One lysine on the target, a fungal BolA-like protein, is touched by all three binding loops of the starting nanobody. It offers a partner three kinds of chemistry: a positive tip, a hydrocarbon stalk and a backbone that can hydrogen-bond.

Target sequence: MRLLSRRAVLLRAAPRPSLPRPSSALQPPEHLNSAEADIFATLSSGLTPTALEVQDISGGCGSMYALSVTSEKFRGLSTVKRHRLVNEVLKGRVEKWHGLQVRCYLPEGK

Starting nanobody: EVQLVESGGGVVQPGGSLRLSCVASRIISSLNIMAWYRQTPGNQRDWLATIRPGLDDSYADSVKGRFTVSRDNAKNTVYLQMNSLRPEDTALYYCRDLDDDYWGQGTLVTVSS

Modelled complex:
Amino acid sequence: MRLLSRRAVLLRAAPRPSLPRPSSALQPPEHLNSAEADIFATLSSGLTPTALEVQDISGGCGSMYALSVTSEKFRGLSTVKRHRLVNEVLKGRVEKWHGLQVRCYLPEGK
Amino acid sequence: EVQLVESGGGVVQPGGSLRLSCVASRIISSLNIMAWYRQTPGNQRDWLATIRPGLDDSYADSVKGRFTVSRDNAKNTVYLQMNSLRPEDTALYYCRDLDDDYWGQGTLVTVSS
Repeated sequence: MRLLSRRAVLLRAAPRPSLPRPSSALQPPEHLNSAEADIFATLSSGLTPTALEVQDISGGCGSMYALSVTSEKFRGLSTVKRHRLVNEVLKGRVEKWHGLQVRCYLPEGK
Repeated sequence: EVQLVESGGGVVQPGGSLRLSCVASRIISSLNIMAWYRQTPGNQRDWLATIRPGLDDSYADSVKGRFTVSRDNAKNTVYLQMNSLRPEDTALYYCRDLDDDYWGQGTLVTVSS
């Protein structure tokens, strides 16, 4: 018996996910430490990125981060406004950091 | 599951105006970022405008000054006001929820002389 009728529907719903959990959500890399994983989850929820990298650049002290974020939510925003959007999503965390490097991109071809 | 339904499309002469509506089937957060796109046959969907709660709205250069996005949170509705319409604005118009990644089914706008 094929269970493919529900799978086929899910595969054909590419522009709109029909699953209860977001099928387009990024999976955090396994190498992230707990602080990096928290930042990854926060940015994933707030910016729904198609690509996301989070790195502690303070040698594990949790005081400086480098972020690379790709999101359709940046479309039409200047670089300064994209950074403001990222900072708003990170409100309550970014105030405690010594430094932050952010690169913000649009999805390629979309 | 959220369903977005666009309405307000129709046939209009060049220079005319239309207001499109996008109604969500259930209350969505007033914090959700919403956007409008359009598509002509054989082409990809083109971004037109984004409305962001508490932040500046954004517009594609092709529609700046002619189109205005707005929302009425009490009615769970996003609008696209289209003025000074041109034949090249003829397209199927979609709204999209950028937080939950839902699309509407579209409403057709035809601008014909």

All structures and binding outcomes here come from computer modelling, not measurement. Residues are numbered sequentially along each chain, without an antibody scheme.

That lysine is Lys73. The binder's Ile33 in CDR1 and Leu98 in CDR3 rest against it, Asp99 in CDR3 pairs with its charge, and Arg52 in CDR2 hydrogen-bonds to its backbone. The binder's framework also takes part: Tyr37 hydrogen-bonds to target Glu72, and Trp47 lies against target Arg75 and Gly76. Each round makes one or two changes to the incumbent, the best design so far.

Round 1 makes two changes in CDR2, D56Q and S58T. Benchmarked against the incumbent, the variant ranks far lower for predicted binding. Binder Asp56 forms a salt bridge with target Lys81, while Ser58 sits against target Gly76 and hydrogen-bonds to its backbone. The variant cannot be placed reliably, so its contacts are unknown. Glutamine gives up the charge and threonine adds a methyl group near the target backbone, and either could be responsible.

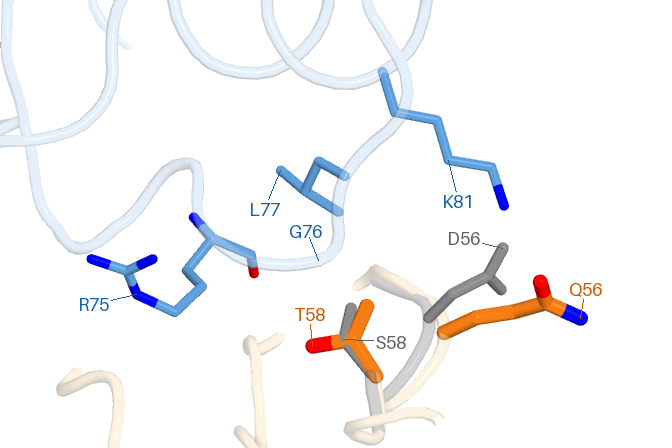
D56Q and S58T laid onto the earlier pose near target Gly76 and Lys81, with old side chains gray, new ones orange and target residues blue. In every panel, a dashed line is a polar contact in that particular model; some don't hold up in repeat predictions, and the text doesn't count them.

Round 2 grafts D56K onto the incumbent, and its modelled grip loosens sharply. No dependable pose emerges. The change puts a positive side chain where a negative one pairs with target Lys81, so a reasonable inference is that attraction gives way to repulsion.

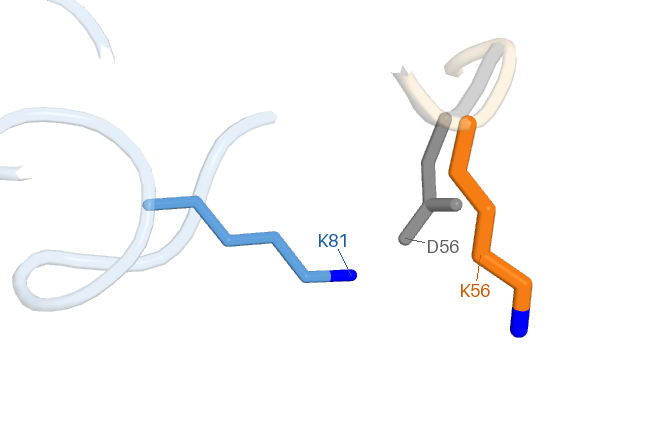
D56K laid onto the earlier pose beside target Lys81.

Round 3 combines R52Y with L98F, and the variant is expected to associate far less readily than the incumbent. Binder Arg52 hydrogen-bonds to the backbone of target Lys73 and Arg75 and leans on Leu77. Binder Leu98 lies against target Glu72 and Lys73, with a backbone hydrogen bond to Thr48. The variant's placement is uncertain. Tyrosine lacks arginine's array of hydrogen-bond donors, and either rigid ring may fit poorly.

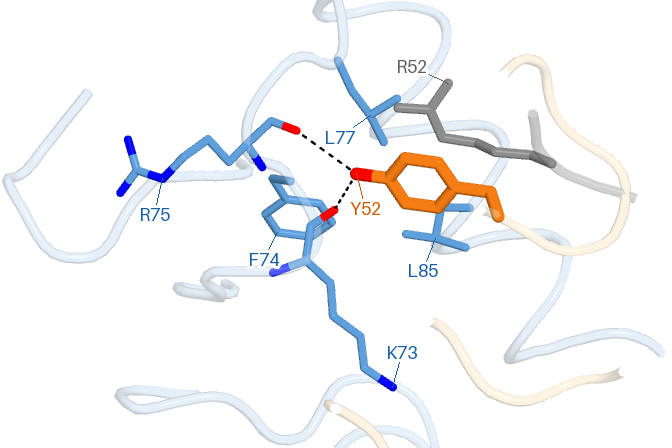
R52Y with target Lys73, Phe74, Arg75, Leu77 and Leu85.

Round 4 brings I33K and R52D. Against the incumbent, the pair is predicted to make a much poorer binder. Lysine replaces the isoleucine touching target Lys73, which may set like charges side by side. Aspartate might seem suited to such a basic patch, but Arg52 makes its hydrogen bonds to the target's backbone, and a short carboxylate cannot donate them. With no trustworthy pose, both explanations remain inferences.

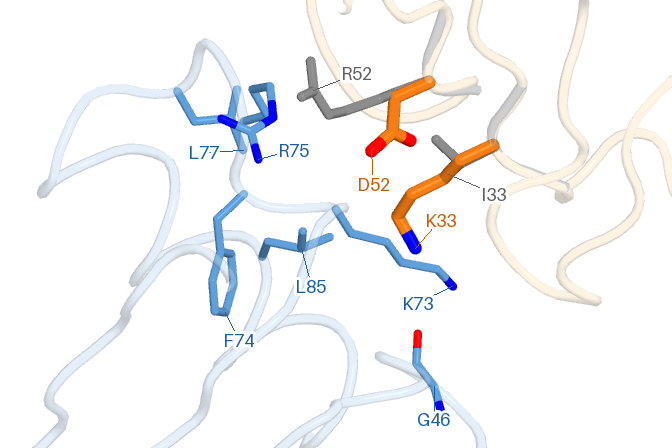
I33K and R52D laid onto the earlier pose near target Lys73, Arg75 and Leu77.

In round 5, you put L98R and Y102L into the binder, and predicted affinity falls steeply. The model finds no convincing arrangement for the complex. Arginine brings length and charge to the spot beside target Glu72 and Lys73, while leucine removes the ring that binder Tyr102 lays against target Arg16. The two effects cannot be separated.

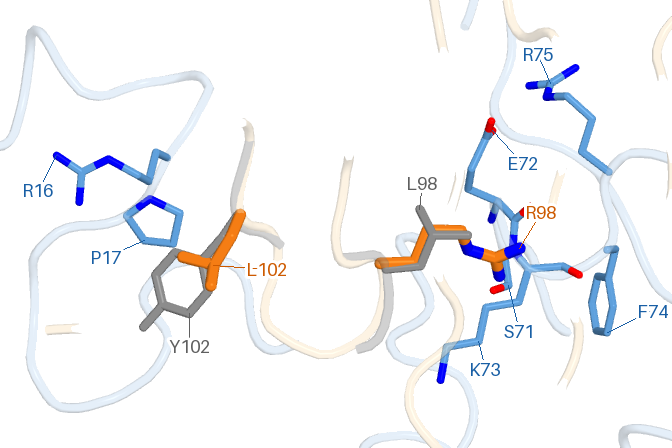
L98R and Y102L laid onto the earlier pose near target Arg16, Glu72 and Lys73.

Round 6 tests L98D alone. Compared with the incumbent, it ranks far lower for computed binding. A carboxylate could in principle pair with target Lys73, but it would also sit near the negative Glu72 and give up leucine's nonpolar surface. No reliable pose shows which matters more. The starting design remains the incumbent.

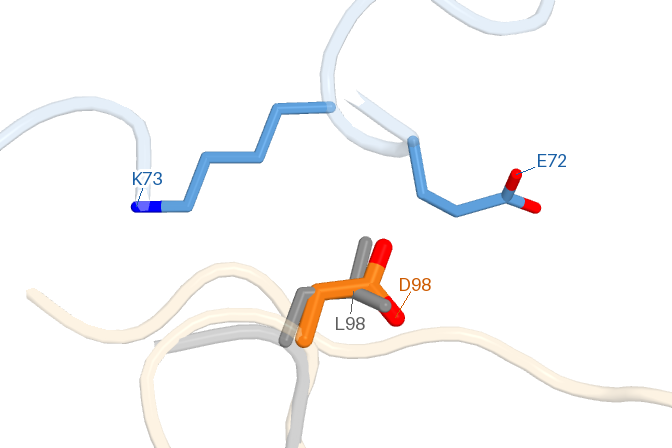
L98D laid onto the earlier pose beside target Glu72 and Lys73.

Round 7 grafts L55M and D101G onto the incumbent, and its modelled grip improves. In CDR2, binder Leu55 only grazes target Leu85, whereas Met55 settles against target Leu77, Lys81 and Leu85 as the pose shifts. Binder position 101 makes no lasting contact as either aspartate or glycine. Methionine's longer, flexible chain probably reaches nonpolar surface that leucine misses, although glycine could contribute by altering CDR3's flexibility or charge. Both changes are carried forward.

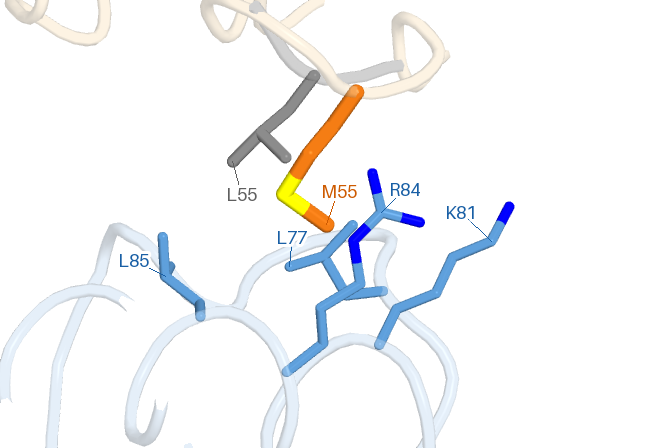
L55M with target Leu77, Lys81, Arg84 and Leu85.

Round 8 introduces R52A, and the variant is expected to associate far less readily than the incumbent. Alanine's methyl group cannot hydrogen-bond to the backbone of target Lys73 and Arg75, and it offers little to Leu77. The binder no longer has a well-defined position. Because this change comes alone, it shows that the prediction depends on the arginine side chain, probably as an anchor.

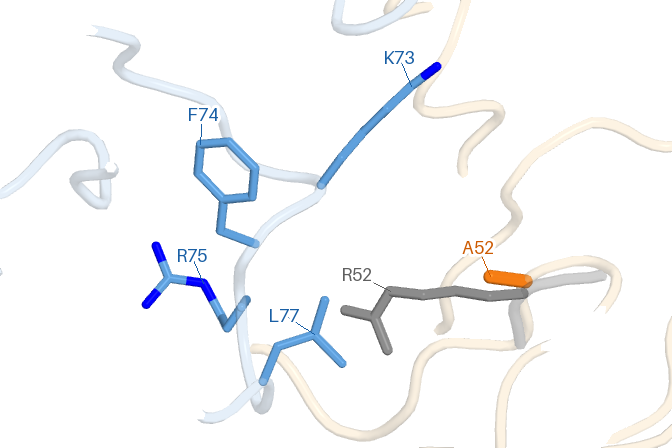
R52A laid onto the earlier pose near target Lys73, Arg75 and Leu77.

Round 9 pairs L98F with D99G. Against the incumbent, the result is predicted to be a much poorer binder. Glycine removes the binder's salt bridge to target Lys73 and may slacken the loop, while phenylalanine puts a broad ring where leucine fits against target Glu72 and Lys73. The new pose is too uncertain to interpret, and neither change can be blamed alone.

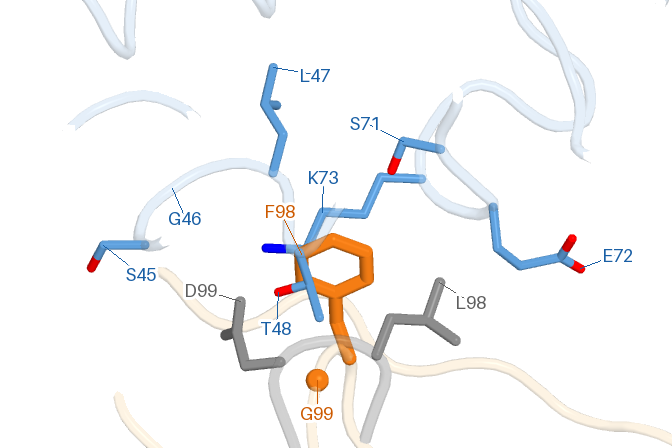
L98F and D99G laid onto the earlier pose near target Thr48, Glu72 and Lys73.

In round 10, you put L98R and D100K into the binder, and computed affinity drops sharply. Binder Asp100 has no stable target contact to lose, but Leu98 does, against target Glu72 and Lys73. Together the changes also make CDR3 considerably more positive near that lysine. Lost packing and repulsion are both plausible, and there is no credible pose to distinguish them.

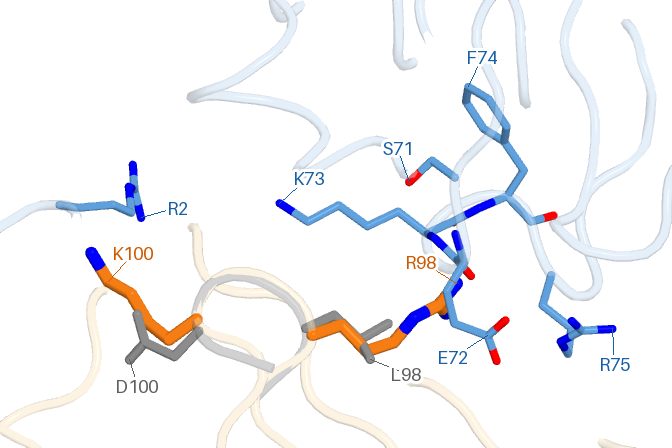
L98R and D100K laid onto the earlier pose near target Arg2, Glu72 and Lys73.

Round 11 makes I33V and R52V. Benchmarked against the incumbent, the variant ranks far lower for predicted binding. The incumbent's Ile33 touches target Lys73 and Leu85, and valine shortens it by one carbon. At binder position 52, valine has no side-chain donors for the target backbone. The complex cannot be modelled with confidence, and round 8 suggests that losing the arginine is enough to explain this.

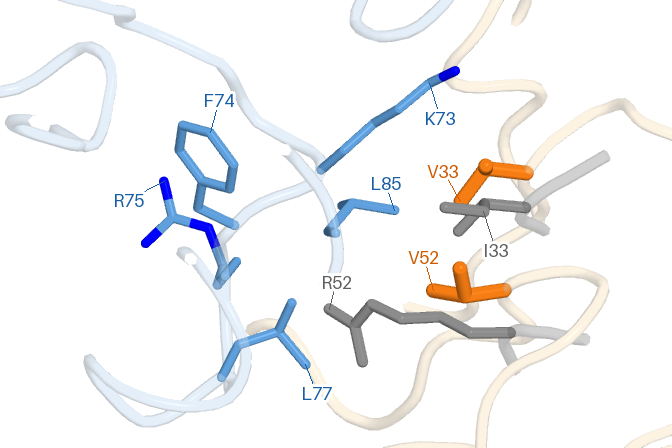
I33V and R52V with target Lys73, Arg75, Leu77 and Leu85.

Round 12 grafts I28S and D99E onto the incumbent, and its predicted grip loosens greatly. The pose shifts, yet binder Glu99 keeps the salt bridge to target Lys73 and adds a backbone hydrogen bond to Thr48. Binder position 28, in CDR1, has no persistent contact before or after. These contacts do not explain the loss, so a preserved salt bridge is no guarantee of a preserved outcome.

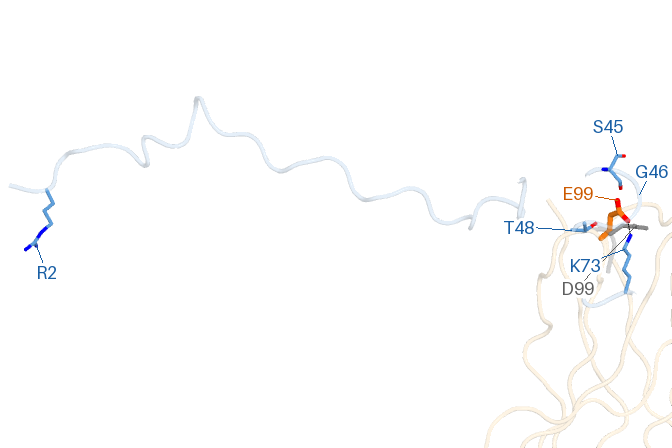
D99E with target Arg2, Ser45, Gly46, Thr48 and Lys73.

Round 13 combines M55Q with S58Y, and the variant is expected to associate much less readily than the incumbent. Glutamine is about as long as methionine but presents a polar amide to the patch formed by target Leu77, Lys81 and Leu85. Tyrosine is far larger than the serine tucked against target Gly76. Either mismatched polarity or crowding could explain why no reliable pose appears.

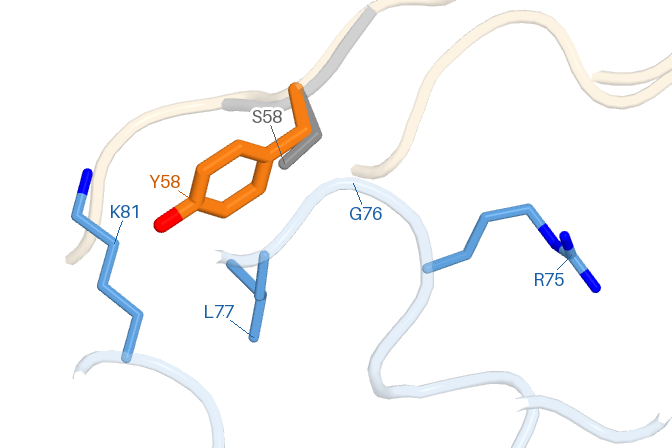
S58Y laid onto the earlier pose near target Arg75, Gly76, Leu77 and Lys81.

Round 14 tests L98T alone. Against the incumbent, it is predicted to leave a far poorer binder. Threonine is shorter and more polar than leucine and branches closer to the backbone, so it probably covers target Glu72 and Lys73 less well, though its placement is unresolved. Since neutral threonine and charged aspartate both fare badly, charge alone is unlikely to explain this position's preference.

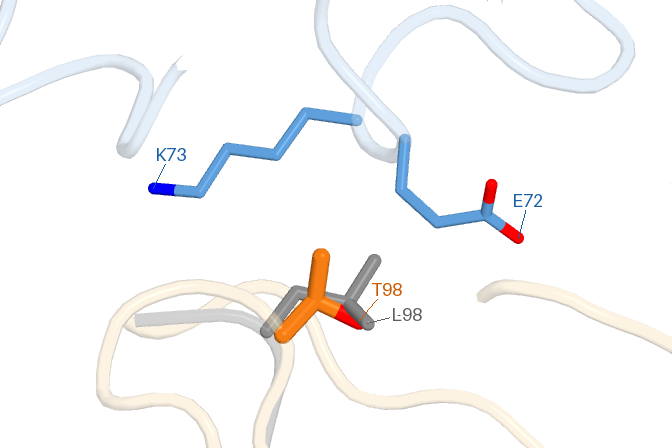
L98T laid onto the earlier pose beside target Glu72 and Lys73.

In round 15, you put M55W into the binder, and predicted affinity rises. The pose shifts, and Trp55 keeps methionine's contacts with target Leu77, Lys81 and Leu85 while extending to Arg84 and Glu88, with a hydrogen bond to the latter. The indole probably suits this helical surface because its broad face covers leucines and the stalks of charged residues, while its NH can donate to a carboxylate. The gain belongs to this single change, which is carried forward.

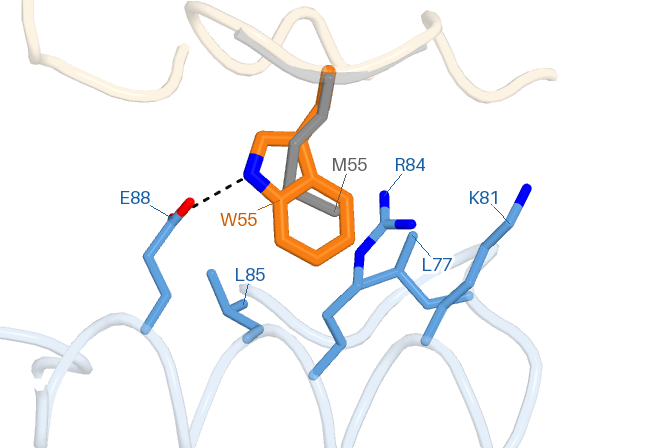
M55W near target Leu77, Lys81, Arg84, Leu85 and Glu88, with the old binder laid onto the new pose.

Round 16 makes T50V in CDR2. Compared with the incumbent, the variant ranks lower for modelled binding. Binder Thr50 only brushes target Arg75, whereas Val50 presses against it in a shifted pose. The added contact does not account for the decline. Valine swaps a hydroxyl for a methyl, so the hydroxyl may help support the binder's own structure, but that is conjecture.

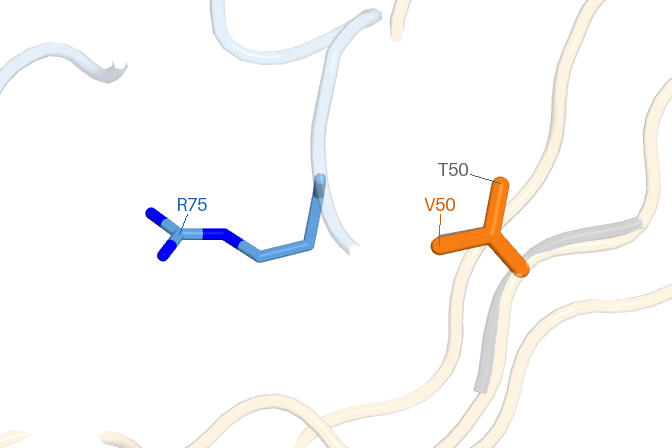
T50V beside target Arg75, with the old binder laid onto the new pose.

The best design overall is the round 15 variant, which differs from the start by L55W and D101G. Its predicted binding is far better than the starting nanobody's, and its interface is modelled with confidence.

Final nanobody: EVQLVESGGGVVQPGGSLRLSCVASRIISSLNIMAWYRQTPGNQRDWLATIRPGWDDSYADSVKGRFTVSRDNAKNTVYLQMNSLRPEDTALYYCRDLDDGYWGQGTLVTVSS

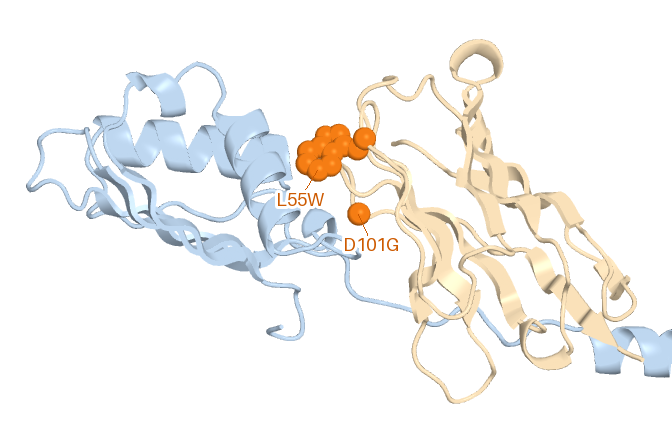
The whole final complex, with the target pale blue, the binder pale orange and the changes L55W and D101G as orange spheres.

The predictions favor a binder that surrounds target Lys73. That means arginine at binder position 52 to hydrogen-bond to the target backbone, and leucine at 98 to lie against target Glu72 and Lys73. Binder Ile33 and Asp99 complete the arrangement with a nonpolar contact and a salt bridge, though neither is tested alone. Binder Tyr37, Trp47 and the small Ser58 meet the neighboring stretch from target Glu72 to Gly76. At binder position 55, the predictions favor a large, mostly nonpolar side chain, with tryptophan the best of those tried, spanning the surface from target Leu77 to Glu88.

The predictions disfavor replacing binder Arg52 or putting short polar residues at 98. They also disfavor valine at 50 and lysine at 56, even though the Asp56 salt bridge is not among the final contacts. Paired changes give weaker warnings against phenylalanine or arginine at 98, bulk at 58 and glutamine at 55. What this target appears to want is an undisturbed fit around its Lys73 and broad coverage of the adjoining helix.